# Fitting a helical minibinder to transcription elongation factor GreAB

A largely helical protein surface poses an awkward chemical problem. Its nonpolar side chains lie among polar and charged ones, so a partner has to cover the greasy parts without burying a charge or a hydrogen-bonding group that finds no match. Here the surface belonged to transcription elongation factor GreAB from Gammaproteobacteria, and the partner was a 77-residue minibinder.

Target sequence: MDKLLVLEGILKALALAAQQARNAAQQAHQTATHAENVAENKYDTLGLEAAYLAHGQSLRVVECGLDIEAFQAMKHQPWPADQPIHIGALVCLLGDQNNQRWLFLGPRAGGLKFHVGGREIVLITPSAPLGKALLGCLVNTEITVNINGQHQHHEIIGIY

Starting binder: SRRFEELRRRLDELAHRLSRAKAERDYEAMLDTITEIFETLVELVREAVRSGDEELIKQAKRALVKYLAMVHLAISN

Modelled complex:
């Protein structure tokens, strides 16, 4: 298990997301400034909608910066035997259909998906139902998470 | 109006704060500052429109363009 490649994959995915948000912010900024030259509506038609979009994308860029800093500050060390899951754990789950799922429990950026060595890894945070359920668990623990009224069963088969 | 000028002065203060936050790579401060800039710009536009003063409306439009450009530059590196 190469956890350094996982952390590098997270940082690469965040850098790409930041660049996409910068591009979207640029387009919205151009629309907002171009529409400013048309003085037909004093409040809502002066590109204010484009300004809201530029603002949202700008916040996304800065949030990606915070995410990148959080993952860069993480120390990458072997996971001690018998240590419970906490932030920084790479977790392998076995689902009801004997399918493996790879999750990284991180401080930020929940929902990010990326690939390492042909495996999909999903970033989760303790604020999500599955992330909350995983906190403090040991390997070989079975958990059940209720999502949209549907119970999902998982066995923790690896912590790294 | 007095409120309009207060909002203009606040925007200048926020612009300096954004520049410092960017220089320090303080993303948390950048997030807070960008949010305040946008909220202040919305209030500036509202105040200008409420006044009915076409010169204040022009100034609010110029401020919107100016500060959105400043935010864009801050996030471009």
């Amino acid at each position: 298990m190469d956890k350094l490649l996982v952390l590098e994959g997270i940082l690469k995915a965040l850098a790409l997301a930041a660049q996409q948000a910068r591009n979207a912010a640029q387009q919205a900024h151009q629309t907002a400034t171009h529409a400013e030259n048309v003085a037909e509506n004093k409040y809502d038609t002066l590109g204010l909608e484009a300004a809201y979009l530029a603002h949202g994308q700008s916040l996304r860029v800065v949030e990606c910066g915070l995410d990148i800093e959080a993952f860069q500050a993480m120390k990458h060390q072997p996971w001690p035997a018998d240590q419970p899951i906490h932030i920084g754990a790479l977790v392998c789950l076995l689902g009801d259909q004997n399918n493996q799922r790879w999750l990284f429990l991180g401080p930020r950026a929940g929902g990010l998906k990326f690939h390492v060595g042909g495996r999909e890894i999903v970033l989760i945070t303790p604020s999500a139902p599955l992330g909350k359920a995983l906190l403090g668990c040991l390997v070989n623990t079975e958990i059940t998470v209720n999502i949209n009224g549907q119970h999902q069963h998982h066995e923790i088969i690896g912590i790294y | 109006s007095r409120r309009f000028e207060e909002l203009r002065r606040r925007l200048d203060e926020l612009a300096h704060r954004l520049s410092r936050a960017k220089a320090e790579r303080d993303y948390e401060a950048m997030l807070d500052t960008i949010t305040e800039i946008f909220e202040t710009l919305v209030e500036l536009v509202r105040e200008a429109v409420r006044s009915g003063d076409e010169e204040l409306i022009k100034q609010a439009k110029r401020a919107l363009v100016k500060y959105l450009a400043m935010v864009h530059l801050a996030i471009s590196n």

All structures and binding outcomes described here were computed, and none was measured in an experiment.

In the starting model, the binder's second helix laid Tyr27, Glu28, Met30, Leu31, Ile34 and Phe38 along the target from Ala51 to Glu69. The third helix added Val65, Leu68, His72 and Ile75, reaching as far as the target's Gln26, Thr33 and Glu36. A script chose the edits, and each candidate was compared with the baseline, meaning the best design up to that point.

## Candidate 1: I75T

The verdict on I75T was an equivalent binder, as predicted. Ile75, near the end of the binder's third helix, had rested against the target's Ser58 and Val61. The smaller, more polar threonine kept only Val61, while new contacts appeared elsewhere, including a hydrogen bond from the binder's Leu68 backbone to the target's His29. These may have offset the loss. The starting design remained the baseline.

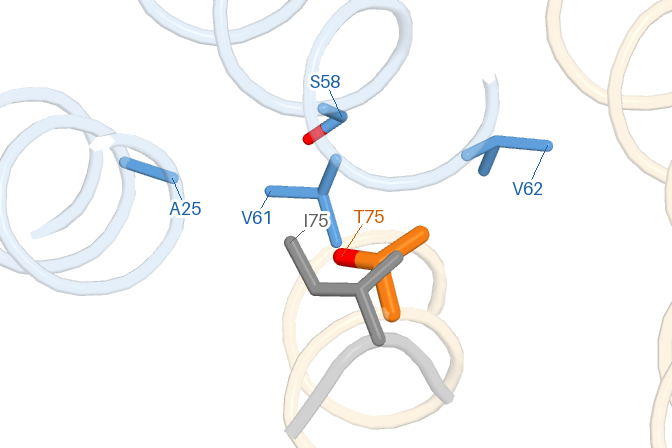
I75T beside target Ala25, Ser58, Val61 and Val62, with the old side chain in gray, the new one in orange and target residues in blue. Dashes in these pictures mark polar contacts in a single prediction; the text counts only contacts that most of the models share.

## Candidate 2: F38L

With F38L, the predicted grip on the target loosened greatly. Phe38, in the second helix, had lain against the target's Ala51, Tyr52 and His55, where a flat ring could meet other rings. The leucine variant could not be placed reliably, so its contacts were unknown. Since leucine is also hydrophobic, the result suggested a need for phenylalanine's size or shape. The edit was dropped.

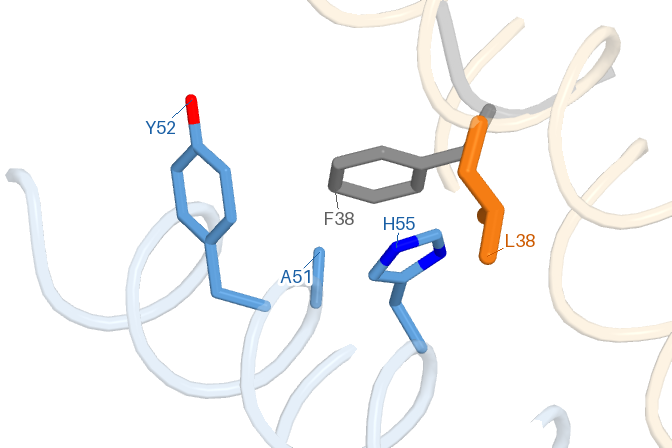
F38L with target Ala51, Tyr52 and His55.

## Candidate 3: F38E

Relative to the baseline, modelled binding deteriorated sharply with F38E. Again no dependable arrangement of the complex emerged. Glutamate would bring a charge that is costly to bury against the target's Ala51 and Tyr52, but uncharged leucine had also fared badly, so loss of the ring was the likelier common cause. Phe38 stayed.

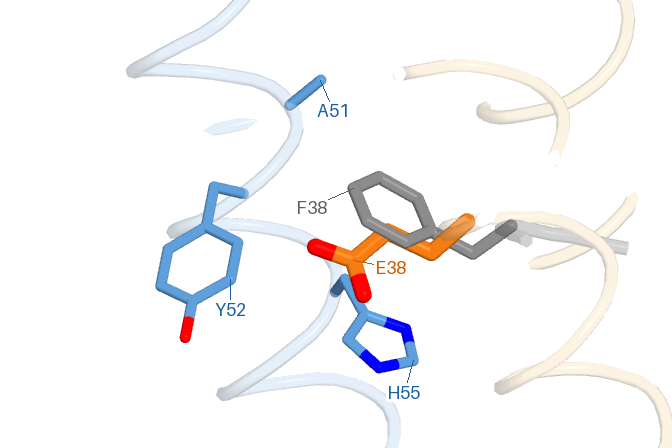
F38E with target Ala51, Tyr52 and His55.

## Candidate 4: L31V

L31V retained about the baseline's predicted affinity. Leu31, in the second helix, had touched the target's Leu59 and Val62, and the shorter valine reached only Val62. The binder's Ile34 also lay against Leu59 in the baseline, which may explain why that contact could be spared. With no clear gain, leucine was kept.

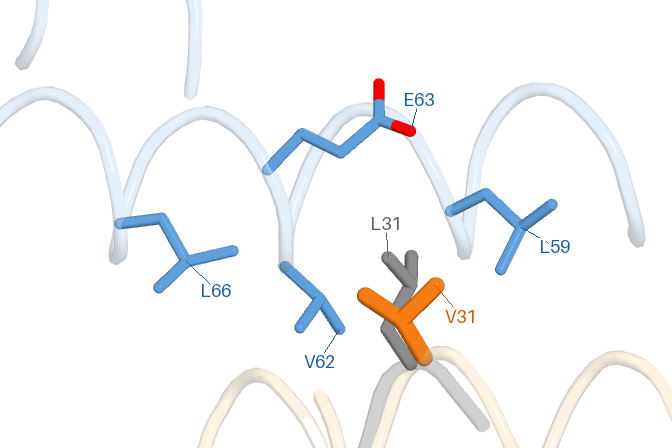
L31V with target Leu59, Val62, Glu63 and Leu66.

## Candidate 5: M30Y

M30Y was predicted to be an impaired binder. The flexible Met30 of the second helix had settled against the target's Val62, whereas the tyrosine variant gave no trustworthy model of the complex. A rigid ring may have been harder to accommodate than a chain that could bend, although there were no new contacts to confirm this. The baseline stood.

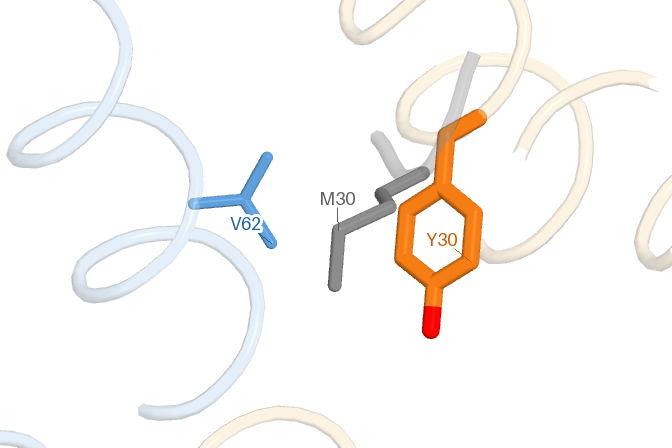
M30Y with target Val62.

## Candidate 6: V65R

V65R tightened the computed grip by a large margin. Val65, in the third helix, had touched the target's Thr33 and Glu36. Arginine kept Thr33 and reached Val38 in place of Glu36, while the binder's Leu68 came against the target's His29 and made a backbone hydrogen bond to it.

Arginine's long stem can cover nonpolar atoms while its charged tip stays near water, which plausibly suited this partly polar region. No salt bridge to Glu36 appeared, so simple charge pairing was not an evident explanation. This candidate became the baseline.

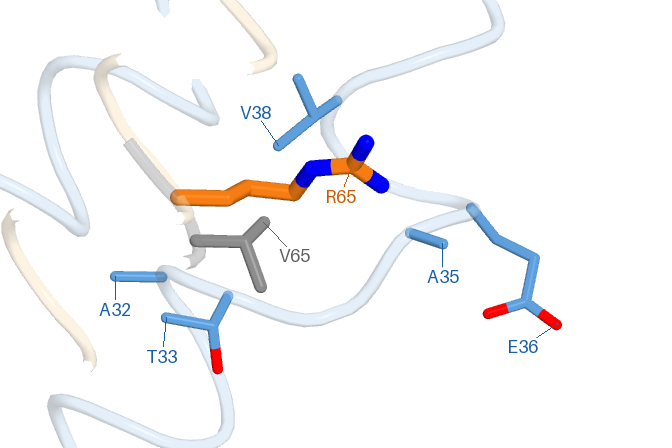
V65R with target Ala32, Thr33, Ala35, Glu36 and Val38.

## Candidate 7: S76M

Against the new baseline, predicted binding improved with S76M. Ser76, at the end of the third helix, had made no lasting contact, but methionine reached the target's Arg22, probably lying along its hydrocarbon stem. The binder's His72 also regained a hydrogen bond to the target's Gln26.

In exchange, binder Arg65 lost Thr33, and binder Leu68 lost its interactions with His29. The added reach at the helix end apparently outweighed those losses, and S76M was carried forward with V65R.

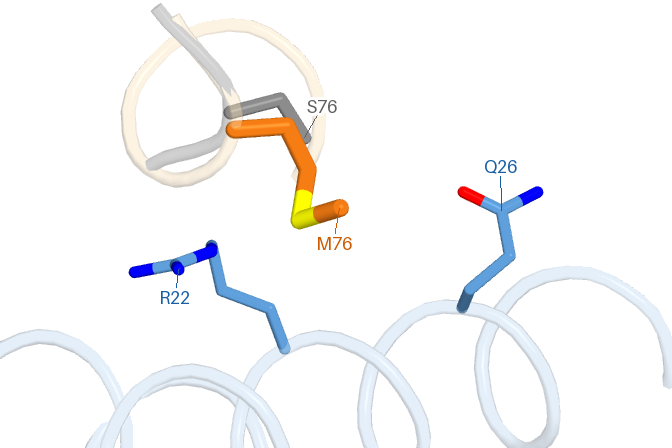
S76M with target Arg22 and Gln26.

## Candidate 8: I75V

The expected affinity of I75V matched the baseline's, more or less. Valine preserved isoleucine's contacts with the target's Ser58 and Val61 and added Val62. Like isoleucine and threonine, it branches at the beta carbon, and this compact shape seemed to fit whether or not it was wholly nonpolar. Ile75 was retained.

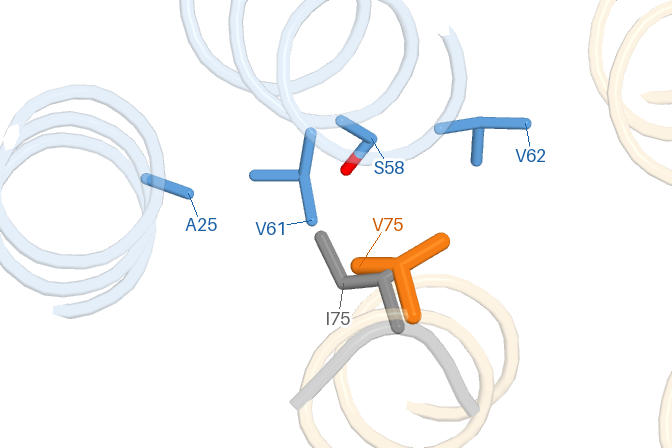
I75V with target Ala25, Ser58, Val61 and Val62.

## Candidate 9: V42P

The computed verdict on V42P was a severely impaired binder. Val42, in the second helix, had only grazed the target's Tyr52, and proline made similarly faint contact with Leu48 and Tyr52. Elsewhere, binder Phe38 lost Tyr52 and binder Leu64 lost Ala51. Proline lacks the backbone amide hydrogen that a helix relies on, so it probably distorted the helix about a turn from Phe38. The edit was discarded.

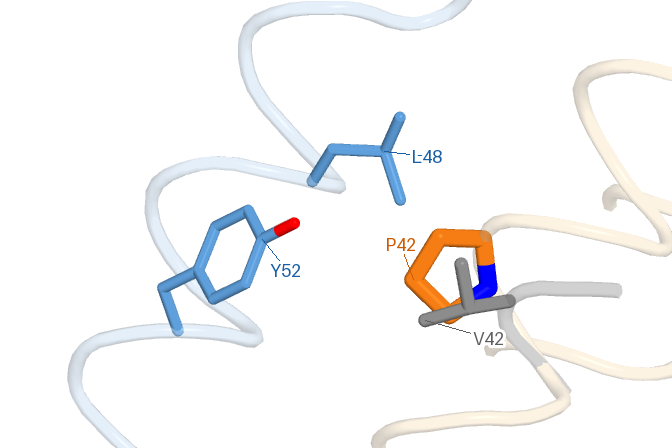
V42P with target Leu48 and Tyr52.

## Candidate 10: R17E

With R17E, the modelled grip neither tightened nor loosened appreciably. Position 17 lay in the binder's first helix, and neither arginine nor glutamate made a persistent contact with the target. Even a charge reversal apparently mattered little so far from the interface. The baseline was unchanged.

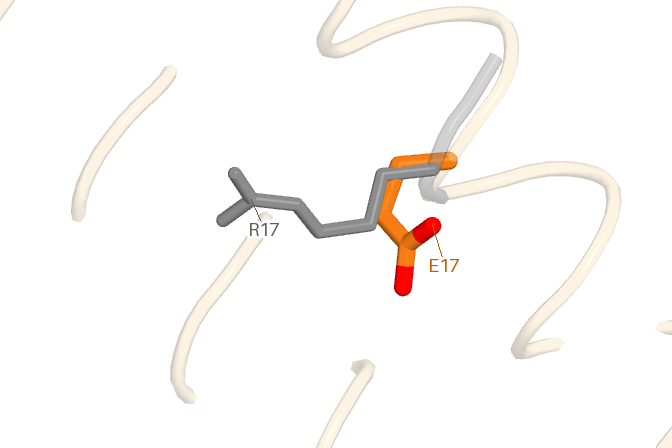
R17E, with no target residue close enough to be drawn.

## Candidate 11: K61R

Predicted binding persisted essentially unchanged with K61R. Lys61, in the third helix, had leaned on the target's Leu46, and arginine did the same. Both offer a long stem and a positive tip, and the larger tip found no additional partner. Lysine stayed.

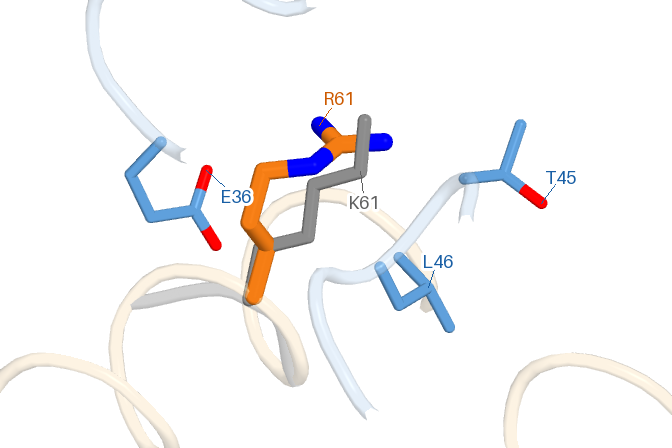
K61R with target Glu36, Thr45 and Leu46.

## Candidate 12: L31F

L31F held predicted affinity near that of the baseline. By this stage Leu31 touched the target's Leu59, Val62 and Glu63, and phenylalanine met the same residues, although the binder's Glu28 lost its contact with Leu66. Together with L31V, this suggested a position that tolerated hydrophobic side chains of different sizes. The edit was not adopted.

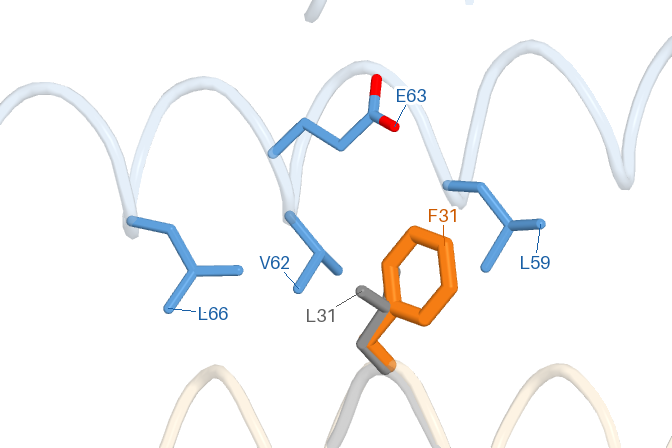
L31F with target Leu59, Val62, Glu63 and Leu66.

## Candidate 13: E28A, T35R and A69D

Together, E28A, T35R and A69D gave an improved binder in the prediction. In the second helix, Glu28 had rested on the target's Leu66, which alanine merely brushed. Thr35 had made only glancing contact with the target's His55 and Leu59, whereas arginine lay against Leu59 and formed a salt bridge with Glu63.

In the third helix, Ala69 had scarcely met the target's His29, and aspartate formed a hydrogen bond to it. Binder Arg65 also recovered its contact with Thr33. The new polar pairings were plausible sources of the gain, but no edit was tested alone, so none could be credited individually. All three entered the baseline.

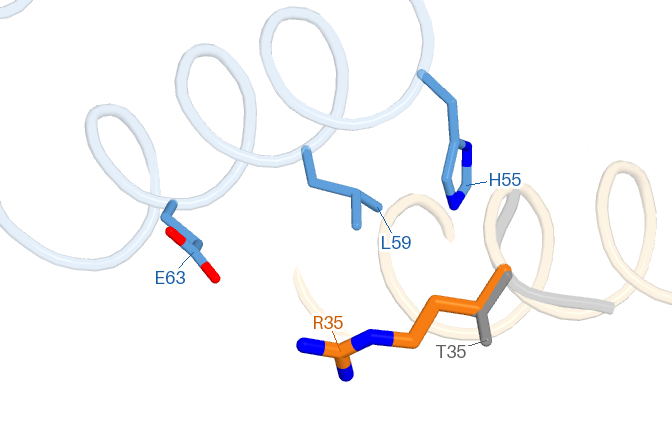
T35R with target His55, Leu59 and Glu63.

## Candidate 14: M30F

M30F loosened the predicted grip. Phenylalanine still touched the target's Val62, as methionine had, but the binder's Tyr27 lost its own contact with that residue. The ring may have crowded its neighbor a turn away. Since tyrosine had also done worse here, aromatic bulk seemed a better explanation than tyrosine's hydroxyl group. Met30 remained.

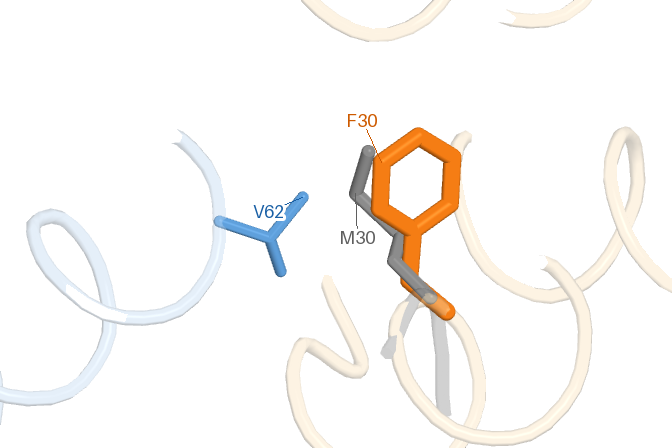
M30F with target Val62.

## Candidate 15: I75F

Relative to the baseline, computed binding deteriorated greatly with I75F. The ring touched the target's Val61 and Val62 but gave up isoleucine's contact with Ser58. On the second helix, binder Tyr27 lost the target's Gly65 and binder Met30 lost Val62. Threonine and valine had been tolerated, so the larger ring probably intruded on space that the second helix needed. The edit was set aside.

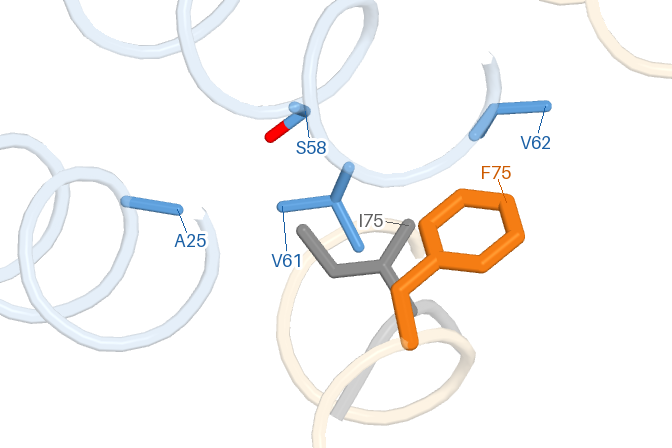
I75F with target Ala25, Ser58, Val61 and Val62.

## Candidate 16: M30N, L68T and I75P

Combining M30N, L68T and I75P left predicted affinity far below the baseline's. The original residues had supplied nonpolar contacts with the target: Met30 with Val62, Leu68 with Ala51, and Ile75 with Ser58 and Val61. The variant could not be positioned with any certainty. Asparagine and threonine reduced hydrophobic surface, and proline could have disturbed the end of the third helix, but their effects could not be separated. None was kept.

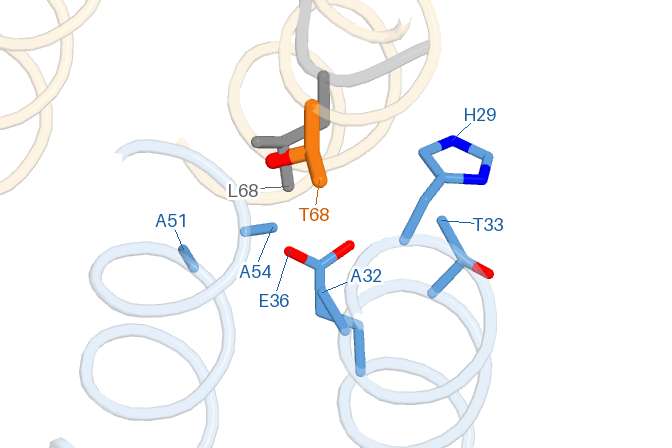
L68T, with the variant laid onto the earlier design's pose, beside target His29, Ala32, Thr33, Glu36, Ala51 and Ala54.

## The resulting design

The best design overall was candidate 13, which carried E28A, T35R, V65R, A69D and S76M. It was predicted to bind far better than the starting design, and its interface was modelled with confidence. That model also showed a hydrogen bond from binder Arg65 to target Asn37 and a salt bridge between binder Glu54 and target Lys42.

Final binder: SRRFEELRRRLDELAHRLSRAKAERDYAAMLDTIREIFETLVELVREAVRSGDEELIKQAKRALRKYLDMVHLAIMN

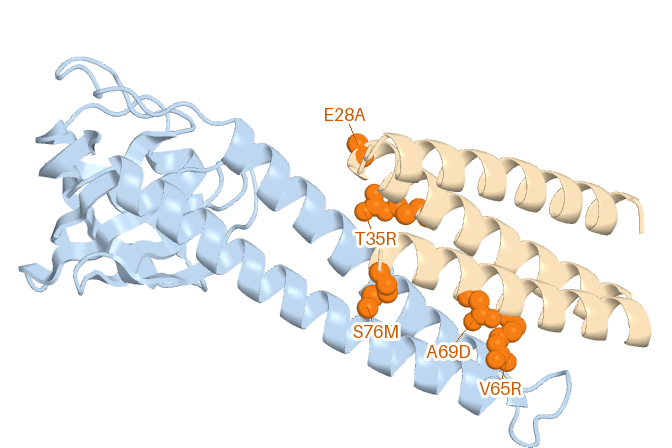
The whole final complex, with the target in pale blue, the binder in pale orange and side chains that differ from the start as orange spheres.

## What this target wants from a binder

The predictions favored a nonpolar center with closely fitted shapes. On the binder, that meant phenylalanine at 38 against the target's Ala51, Tyr52 and His55, flexible methionine at 30 against Val62, and a compact beta-branched residue at 75 against Val61. Position 31 accepted valine, leucine or phenylalanine. Binder Tyr27, Ile34, Leu64, Leu68 and His72 completed the contact surface, though none was varied alone.

Around that center, the models favored long side chains: arginine at 65 near the target's Thr33 and Asn37, and methionine at 76 against Arg22. Arginine at 35 paired with Glu63 and aspartate at 69 paired with His29 were favored as a set with alanine at 28. The changes to avoid, according to the predictions, were removing the ring at 38, adding one at 30 or 75, putting proline into the helix at 42, and replacing the nonpolar residues at 30, 68 and 75 together with polar or helix-breaking ones.